# An antibody Fv against a bacterial thioredoxin

The binder covers a patch of thioredoxin that runs from a partly hydrophobic helical surface, across a serine-bearing loop, to the edge of the β-sheet. The target comes from an unclassified Armatimonadota bacterium.

Target sequence: MSNPIIQLTTANFKSEVLDNETPILIDFWAPWCGPCRAMKPILAEVAETVAGKARIAQLNVDDEPEIASIFGISSIPTCYLMKGNRALTSFTGVLPPGEVASRILAKVDTV

Starting Fv: VH: QVQLQQPGAEVVKPGASVRLSCKASGYDFLYSLMNWVKQRPGQGLEWIGNIAPAINMINHNEKFKSKATLTADTSSSTAYMQLSSLTSDDSAVYYCARRGKGGYGFLYWGQGTTLTVSS VL: DVQMTQSPASLSVSVGETVTITCRASENINNQLAWYQQKQGKSPQLLVYAASNLAAGVPSRFSGSGSGTQYSLKINSLQSEDFGSYYCQHYLGATVTFGSGTKLEIK

Backbone model:
């Protein structure tokens, strides 16, 4: 019952996100961002809660600046819930794991 | 120089559809969101939505989700917005706009297209 | 969705006066707020981004401030070229909302 956090790069973005119909929450982060580091344990808990309905991923904006630019990322952490090329929802900042899971489940149950 | 070129005016009949264009130059069209903004005469600014051309990702203001269809032609660096089932409420100036480098506010604006819906 | 409440809707003031325009967001927008000036018949122009940063070429008599849900644009020593409409805008997350606008009329 694994729902591992996916590390997105420019190389795997198309196959993991654009070409995959399973919803995926993408956390845009950087190592120098203190609040971003708080998101990792939150996302691990969320990944277990939403297993089978959504995947969880992270994208380091320092390593993948082109992808961050495509999404217009202007502050971090920022999360996008994607299904293919559709953005189902987004939010900025750290949220409790229950709130993150609730936002994901609210959108995956309507599409 | 970043430039966003829009036609000055369009006149259409009620019930028809129209496709407005915004031709971009002076930046990498693929890696920047293109935004659309409506302004009725004497009224404020309303954000319609945006498109990420590289991945064809679209974000809408829910008010406009069924009214406006956003597309992009990457080979010509042109964004398009189609407005359907036109009524007099759609008579407005429509701007394209994009953020400056670093993702801050809308630094670059087209001159706007004045759409007149007239029977 | 984040709503933006902008006030006042209009002001009539004299050259040399100080003006403050306010914008309230329905939730914390983490300083992801911009201000625009629009002169009659022209496209909007960016004045302030990230709540307090002046855009290039904007005179220092303009300043932005605020945090959380409450933000302000201040114009010190108003000049005749400052008349027009002013809009706040949040850009938190994937969506954008403009305030309803403030029309600044010079006496």
């Amino acid at each position: 019952m694994s729902n591992p956090i996916i590390q997105l790069t420019t190389a795997n973005f198309k196959s993991e996100v654009l070409d995959n119909e399973t919803p995926i929450l993408i956390d845009f982060w950087a190592p120098w961002c203190g609040p971003c580091r708080a998101m990792k344990p939150i996302l691990a808990e969320v990944a277990e809660t939403v297993a089978g309905k959504a995947r969880i991923a992270q994208l380091n904006v320092d390593d993948e600046p082109e992808i961050a630019s495509i999404f217009g990322i202007s502050s971090i952490p920022t999360c996008y819930l994607m299904k293919g090329n559709r953005a189902l929802t987004s939010f900025t900042g750290v949220l409790p794991p229950g709130e993150v899971a609730s936002r994901i489940l609210a959108k995956v149950d309507t599409v | 120089q970043v430039q966003l070129q829009q036609p000055g005016a369009e006149v259409v009949k009620p019930g028809a559809s129209v496709r407005l264009s915004c031709k971009a130059s002076g930046y990498d069209f693929l890696y920047s969101l293109m935004n659309w903004v409506k302004q009725r005469p004497g009224q404020g600014l309303e954000w319609i939505g945006n498109i990420a051309p590289a991945i064809n990702m679209i974000n809408h203001n829910e008010k406009f989700k069924s009214k406006a269809t956003l597309t992009a032609d990457t080979s010509s660096s042109t964004a398009y917005m189609q407005l359907s089932s036109l009524t007099s409420d759609d008579s407005a100036v429509y701007y394209c706009a994009r953020r400056g480098k670093g993702g801050y506010g809308f630094l670059y604006w087209g001159q706007g297209t004045t759409l007149t819906v007239s029977s | 969705d984040v709503q933006m409440t902008q006030s006042p809707a209009s002001l009539s003031v004299s050259v040399g006066e100080t003006v403050t325009i306010t914008c309230r967001a329905s939730e914390n927008i983490n300083n992801q707020l911009a201000w625009y000036q629009q002169k009659q018949g022209k496209s909007p122009q960016l004045l302030v981004y990230a709540a307090s940063n002046l855009a290039a070429g904007v005179p220092s008599r303009f300043s932005g401030s605020g945090s959380g849900t409450q933000y302000s644009l201040k114009i010190n020593s108003l000049q005749s070229e400052d008349f027009g409409s002013y809009y706040c805008q949040h850009y938190l997350g994937a969506t954008v909302t403009f305030g309803s606008g403030t029309k600044l009329e010079i006496k």

Binder residues carry HC (heavy chain) or LC (light chain), and all others are the target's. Numbering is sequential along each chain. All structures and outcomes here are computed, and none has been tested experimentally.

At the outset, HC Tyr31, HC Ala54 and HC Ile55 surround helical Ile70, while HC Arg99 hydrogen-bonds to the loop at Gly72 and Ser74. The light chain reaches Tyr80 and Thr92 on the sheet. Each mutant is made from, and compared with, the best so far: the working design.

## 1. HC Ile58 to Pro

This CDR-H2 mutant is a far poorer predicted binder. The isoleucine only grazes Asn85, yet with proline the Fv cannot be placed reliably. Proline restricts the backbone and removes an amide hydrogen, so the loop's shape may be at stake.

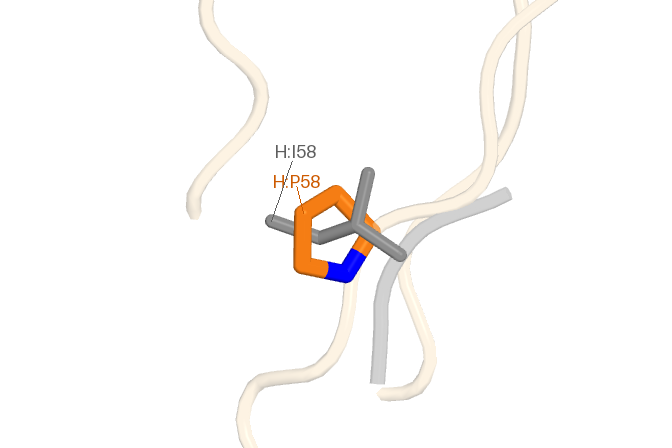
HC Ile58 to Pro laid onto the earlier pose, with the old side chain gray, the new one orange, and no target residue (blue in close-ups) near enough to draw. Each close-up shows one of several predicted models, with close polar atoms joined by dashes; the text goes by what most predictions agree on, which may be fewer bonds.

## 2. HC Leu33 to Lys

The modelled interface improves, and this becomes the working design. In CDR-H1, leucine merely brushes Ile70, Phe71 and Gly72. Lysine lies against Phe71 and hydrogen-bonds to its backbone and to Tyr80, a spot that seems to suit a flexible stem with a donor tip. HC Ile58 gains a backbone bond to Asn85 and LC Glu27 a salt bridge to Arg103, though HC Tyr31 and HC Ile55 lose their bonds to Ser69 and Asn85.

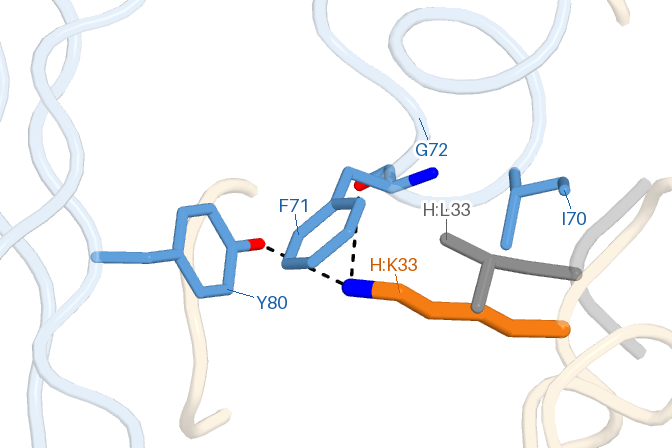
HC Leu33 to Lys beside Ile70, Phe71, Gly72 and Tyr80.

## 3. HC Ile58 to Gln

The mutant underperforms in silico. Isoleucine now pairs with Asn85 and Ala87 through main-chain hydrogen bonds, whereas glutamine keeps no lasting contact. The side chain probably acts indirectly, by positioning the backbone.

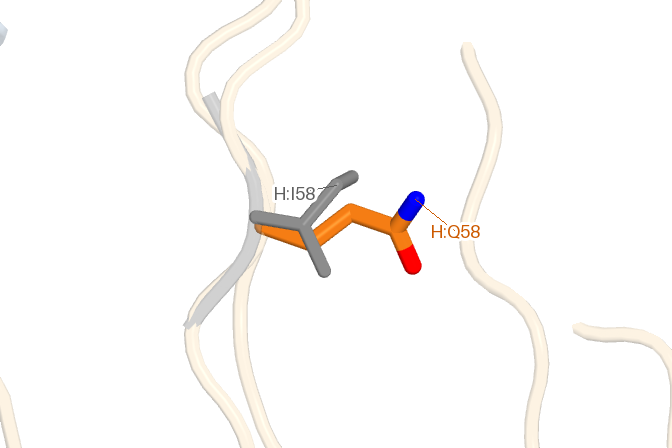
HC Ile58 to Gln, with the old binder laid onto the new pose and no target residue in range.

## 4. HC Asn56 to Lys and LC Gly93 to Glu

Together these are predicted to destabilize the complex. HC Lys56 retains the backbone bond to Asn85, and LC Glu93 bonds to Ser74, where glycine only skims Tyr80 and Ser90. However, LC Ala94 leaves Thr89 and the Arg103 salt bridge breaks. Neither mutation can be blamed individually.

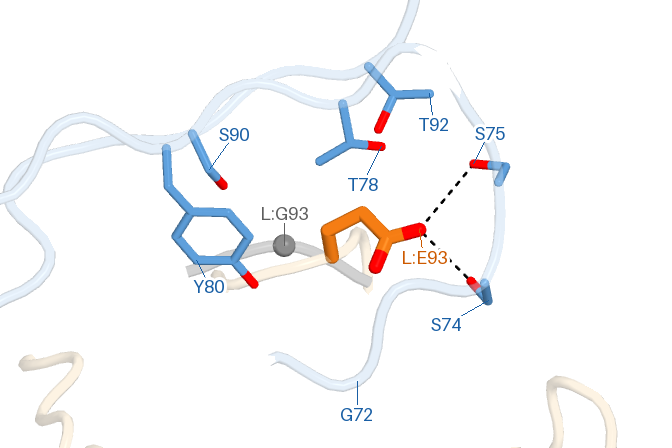
LC Gly93 to Glu with Ser74, Tyr80, Ser90 and neighbouring residues.

## 5. HC Tyr31 to Lys

The result is inferior by the score. Tyrosine rests against Glu66 and Ile70 and hydrogen-bonds to Glu66, but lysine hardly reaches Glu66 or Ser69. Despite the complementary charge, it apparently cannot replace a broad ring covering the helix.

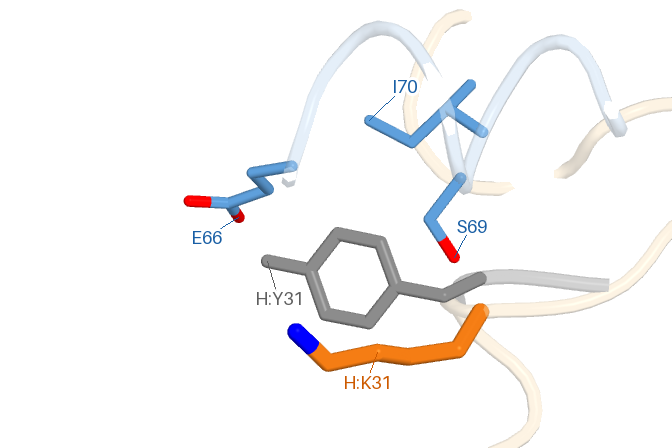
HC Tyr31 to Lys beside Glu66, Ser69 and Ile70.

## 6. HC Asn59 to Thr and LC Glu27 to Trp

The modelled interface deteriorates sharply. A faint contact with Ala87 and the Arg103 salt bridge disappear, and neither new residue engages the target steadily. The Fv shifts, bringing HC Leu30 against Lys14 and Leu18 and pulling HC Lys33 off Phe71 and Tyr80. Either mutation could drive the move.

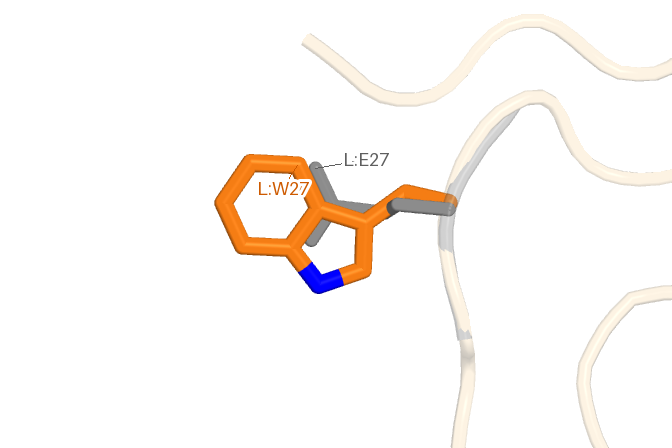
LC Glu27 to Trp, with the old binder laid onto the new pose and no target residue in range.

## 7. HC Ile58 to Val

This conservative mutant is a poorer predicted binder. The main-chain pairing with Asn85 and Ala87 goes, the pose shifts, and HC Lys33 loses Phe71 and Tyr80. Isoleucine seems to support the loop better than any replacement tried, though the contacts do not show why one carbon matters.

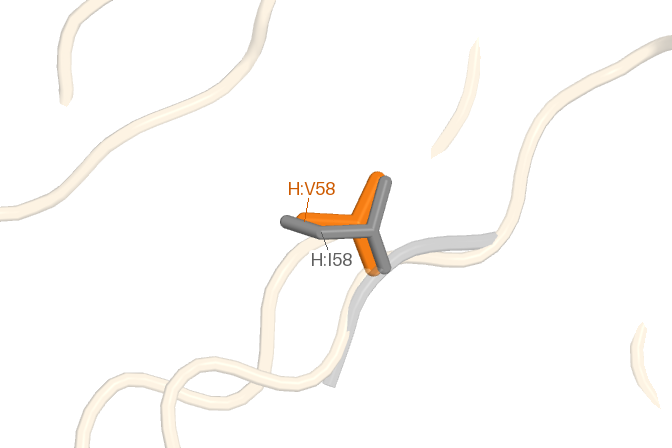
HC Ile58 to Val, with the old binder laid onto the new pose and no target residue in range.

## 8. LC Asn30 to Ile

This CDR-L1 mutant underperforms in silico. Isoleucine sits firmly against Thr92, which asparagine only grazes, but LC Ala94 loses Thr89. Added nonpolar contact seems insufficient here, and the cause of the decline is unclear.

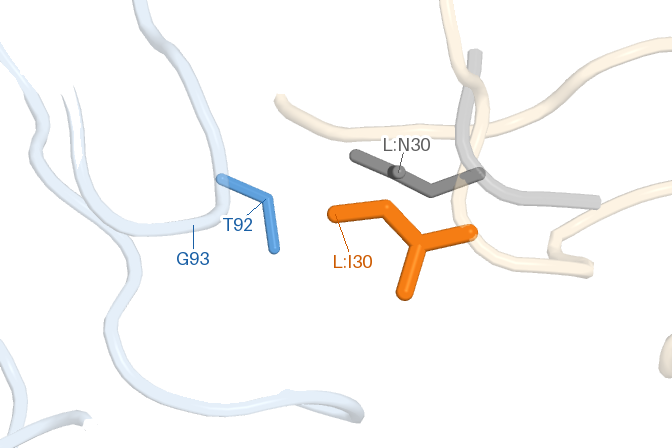
LC Asn30 to Ile beside the target's Thr92 and Gly93.

## 9. LC Asn30 to His and LC Gln32 to Glu

The pair is predicted to stabilize the complex and is carried forward. Histidine both leans on Thr92 and hydrogen-bonds to its backbone. Glutamate keeps glutamine's bond to Thr92, sits closer against it and adds a bond to Ser75, while HC Arg99 picks up Ser74. This hydroxyl-rich patch plausibly prefers polar partners, but the credit cannot be divided.

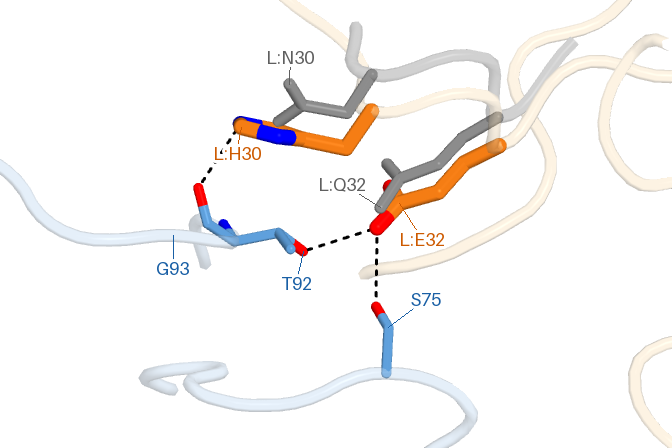
LC Asn30 to His and LC Gln32 to Glu with the target's Ser75, Thr92 and Gly93.

## 10. LC Gly93 to Leu

The modelled interface is essentially unchanged, so glycine stays. Leucine contacts Ser90 and Phe91, and the backbone bond to Tyr80 passes from glycine to LC Ala94, which loses Thr89. Gains and losses appear to cancel.

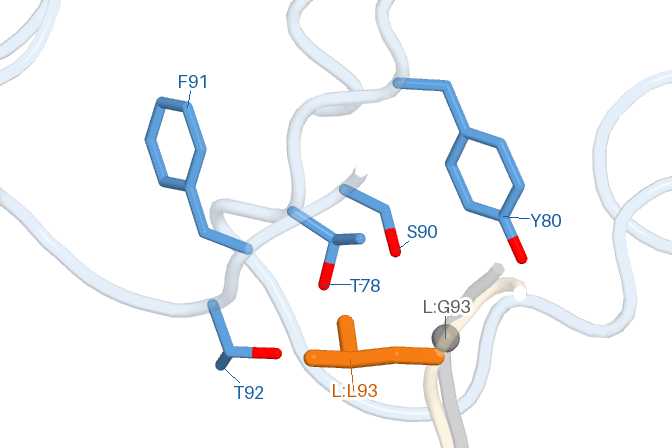
LC Gly93 to Leu with Thr78, Tyr80, Ser90, Phe91 and Thr92.

## 11. HC Ile55 to Glu

This mutation is predicted to destabilize the complex severely. Isoleucine nestles among Leu18, Ile70 and Phe71, and with glutamate no dependable docking emerges. The likely cost is burying a carboxylate in a hydrophobic hollow.

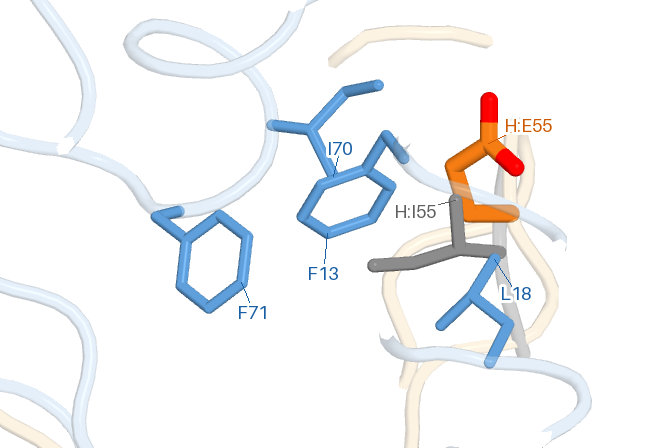
HC Ile55 to Glu with Phe13, Leu18, Ile70 and Phe71.

## 12. LC Ala94 to Val

The mutant outperforms in silico and becomes the working design. Alanine in CDR-L3 touches Thr89 and makes a backbone bond to Ser90. Valine keeps both and spreads across Tyr80, Ala87 and Ser90, probably filling spare room over the sheet. HC Ile55 regains its bond to Asn85. The Arg103 salt bridge is lost, so it appears dispensable.

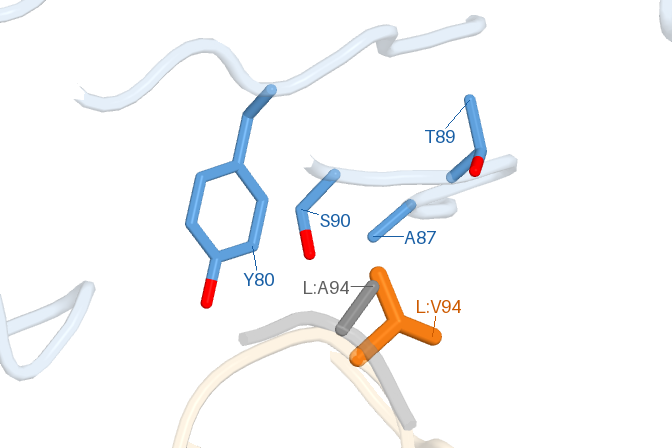
LC Ala94 to Val with Tyr80, Ala87, Thr89 and Ser90.

## 13. HC Lys33 to Arg and LC Leu92 to Tyr

This combination is far inferior by the score. Arginine still holds Phe71 but exchanges the Tyr80 bond for one to the Ile70 backbone. Tyrosine trades light contact with the serine loop for light contact with Phe91 and Thr92. HC Arg99 loses Ser74, and LC Val94 loses Ser90. The bulkier guanidinium may fit poorly, but it is not tested alone.

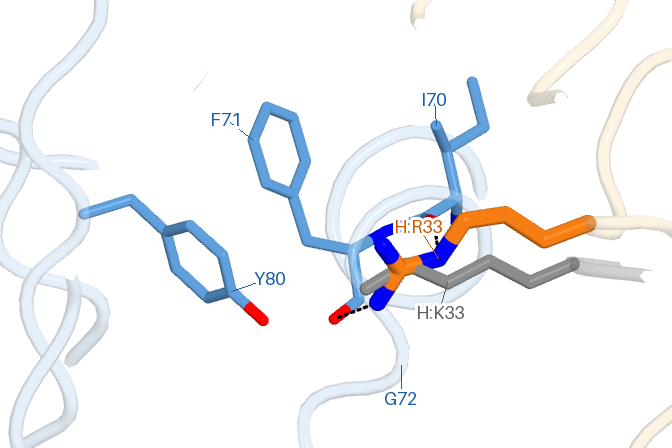
HC Lys33 to Arg with Ile70, Phe71, Gly72 and Tyr80.

## 14. HC Ala54 to Val

Here the modelled interface deteriorates greatly. Both side chains contact Ile70, but with valine HC Lys33 loses its bond to the Phe71 backbone. The extra bulk probably props the heavy chain away from the helix.

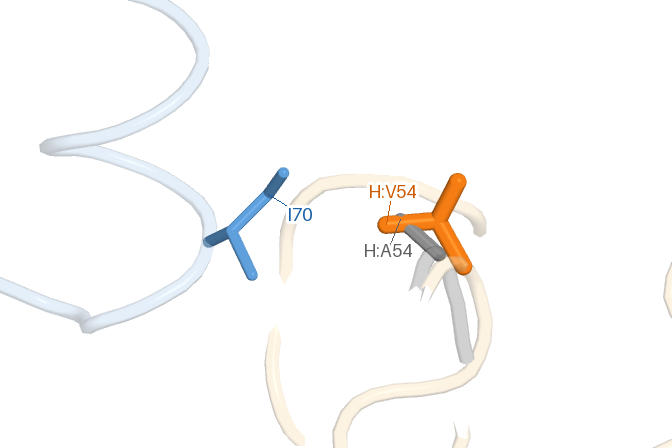
HC Ala54 to Val beside Ile70.

## 15. LC Leu92 to Tyr and LC Val94 to Ile

The mutant performs about equally in silico and is not kept. Tyrosine settles against Phe91 and Thr92, where leucine only skims the serine loop. Isoleucine retains Tyr80 and Ala87 but gives up Thr89 and Ser90. Tolerance of tyrosine here hints that arginine caused the trouble in mutant 13, although the backgrounds differ.

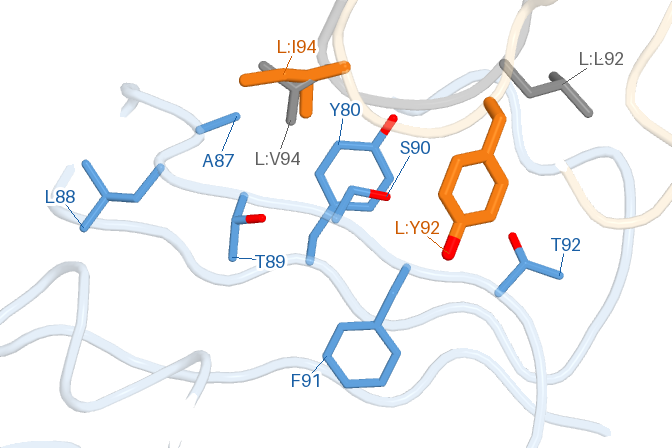
LC Leu92 to Tyr and LC Val94 to Ile with Tyr80 and the stretch from Ala87 to Thr92.

## 16. HC Asn59 to Gln

The longer amide makes a poorer predicted binder. Glutamine contacts Ala87 more fully than asparagine and the Arg103 salt bridge returns, but HC Ile55 loses its bond to Asn85. The extra length may disturb how CDR-H2 sits.

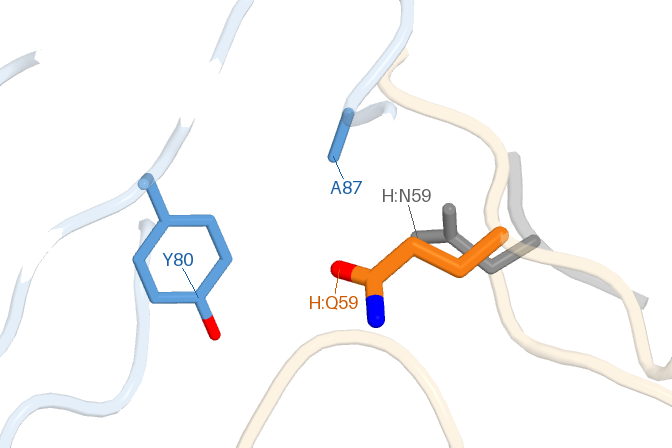
HC Asn59 to Gln with Tyr80 and Ala87.

## 17. HC Asn56 to Pro and LC Gly93 to Phe

The double mutant underperforms by a wide margin in silico. Proline preserves the backbone bond to Asn85, and phenylalanine, like glycine, only brushes the sheet. Elsewhere, HC Lys33, HC Ile55 and HC Arg99 lose their bonds to Phe71, Asn85 and Ser74. A stiffened loop or a crowding ring could be responsible.

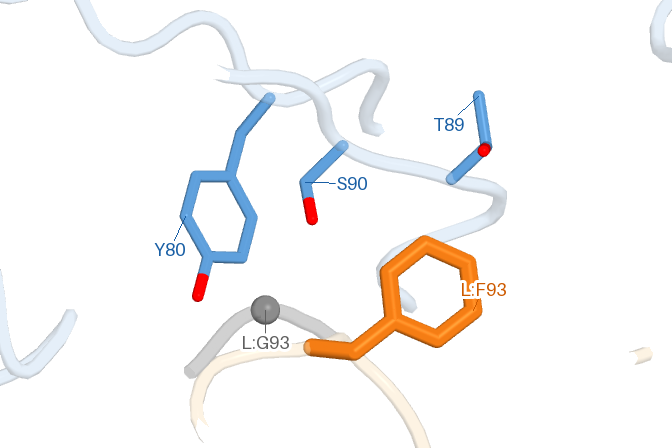
LC Gly93 to Phe with Tyr80, Thr89 and Ser90.

## What this target wants

The best design is mutant 12, a far better predicted binder than the start, with a confidently modelled interface. It carries HC Leu33 to Lys, LC Asn30 to His, LC Gln32 to Glu and LC Ala94 to Val.

Final Fv: VH: QVQLQQPGAEVVKPGASVRLSCKASGYDFLYSKMNWVKQRPGQGLEWIGNIAPAINMINHNEKFKSKATLTADTSSSTAYMQLSSLTSDDSAVYYCARRGKGGYGFLYWGQGTTLTVSS VL: DVQMTQSPASLSVSVGETVTITCRASENIHNELAWYQQKQGKSPQLLVYAASNLAAGVPSRFSGSGSGTQYSLKINSLQSEDFGSYYCQHYLGVTVTFGSGTKLEIK

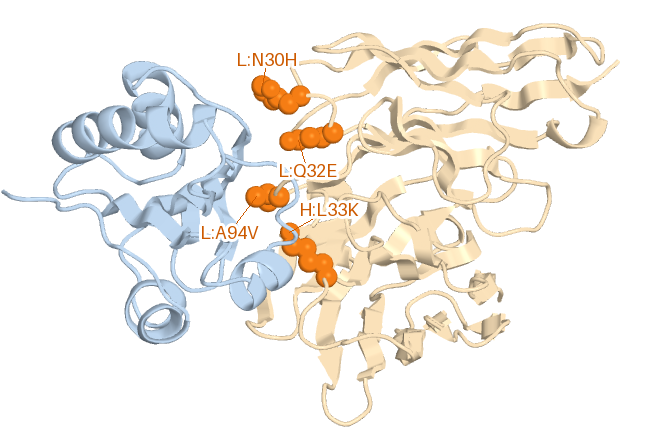
The final complex, with the target pale blue, the binder pale orange and side chains that differ from the start as orange spheres.

On the helical side, the predictions favor a ring at HC Tyr31, a small residue at HC Ala54 and a hydrophobe at HC Ile55, facing Leu18, Ile70 and Phe71. HC Lys33 supplies a slender donor linking Phe71 to Tyr80. HC Met57 against Met82 and HC Arg99 at the serine loop also contribute contacts, though neither is varied.

Over the sheet, they favor a compact hydrophobe at LC Val94 and the polar pair LC His30 and LC Glu32 around Thr92. They disfavor charge at HC position 55, bulk at HC position 54, and replacing HC Ile58 or HC Asn59 near Asn85 and Ala87. A new contact seldom helps the prediction if it displaces established ones.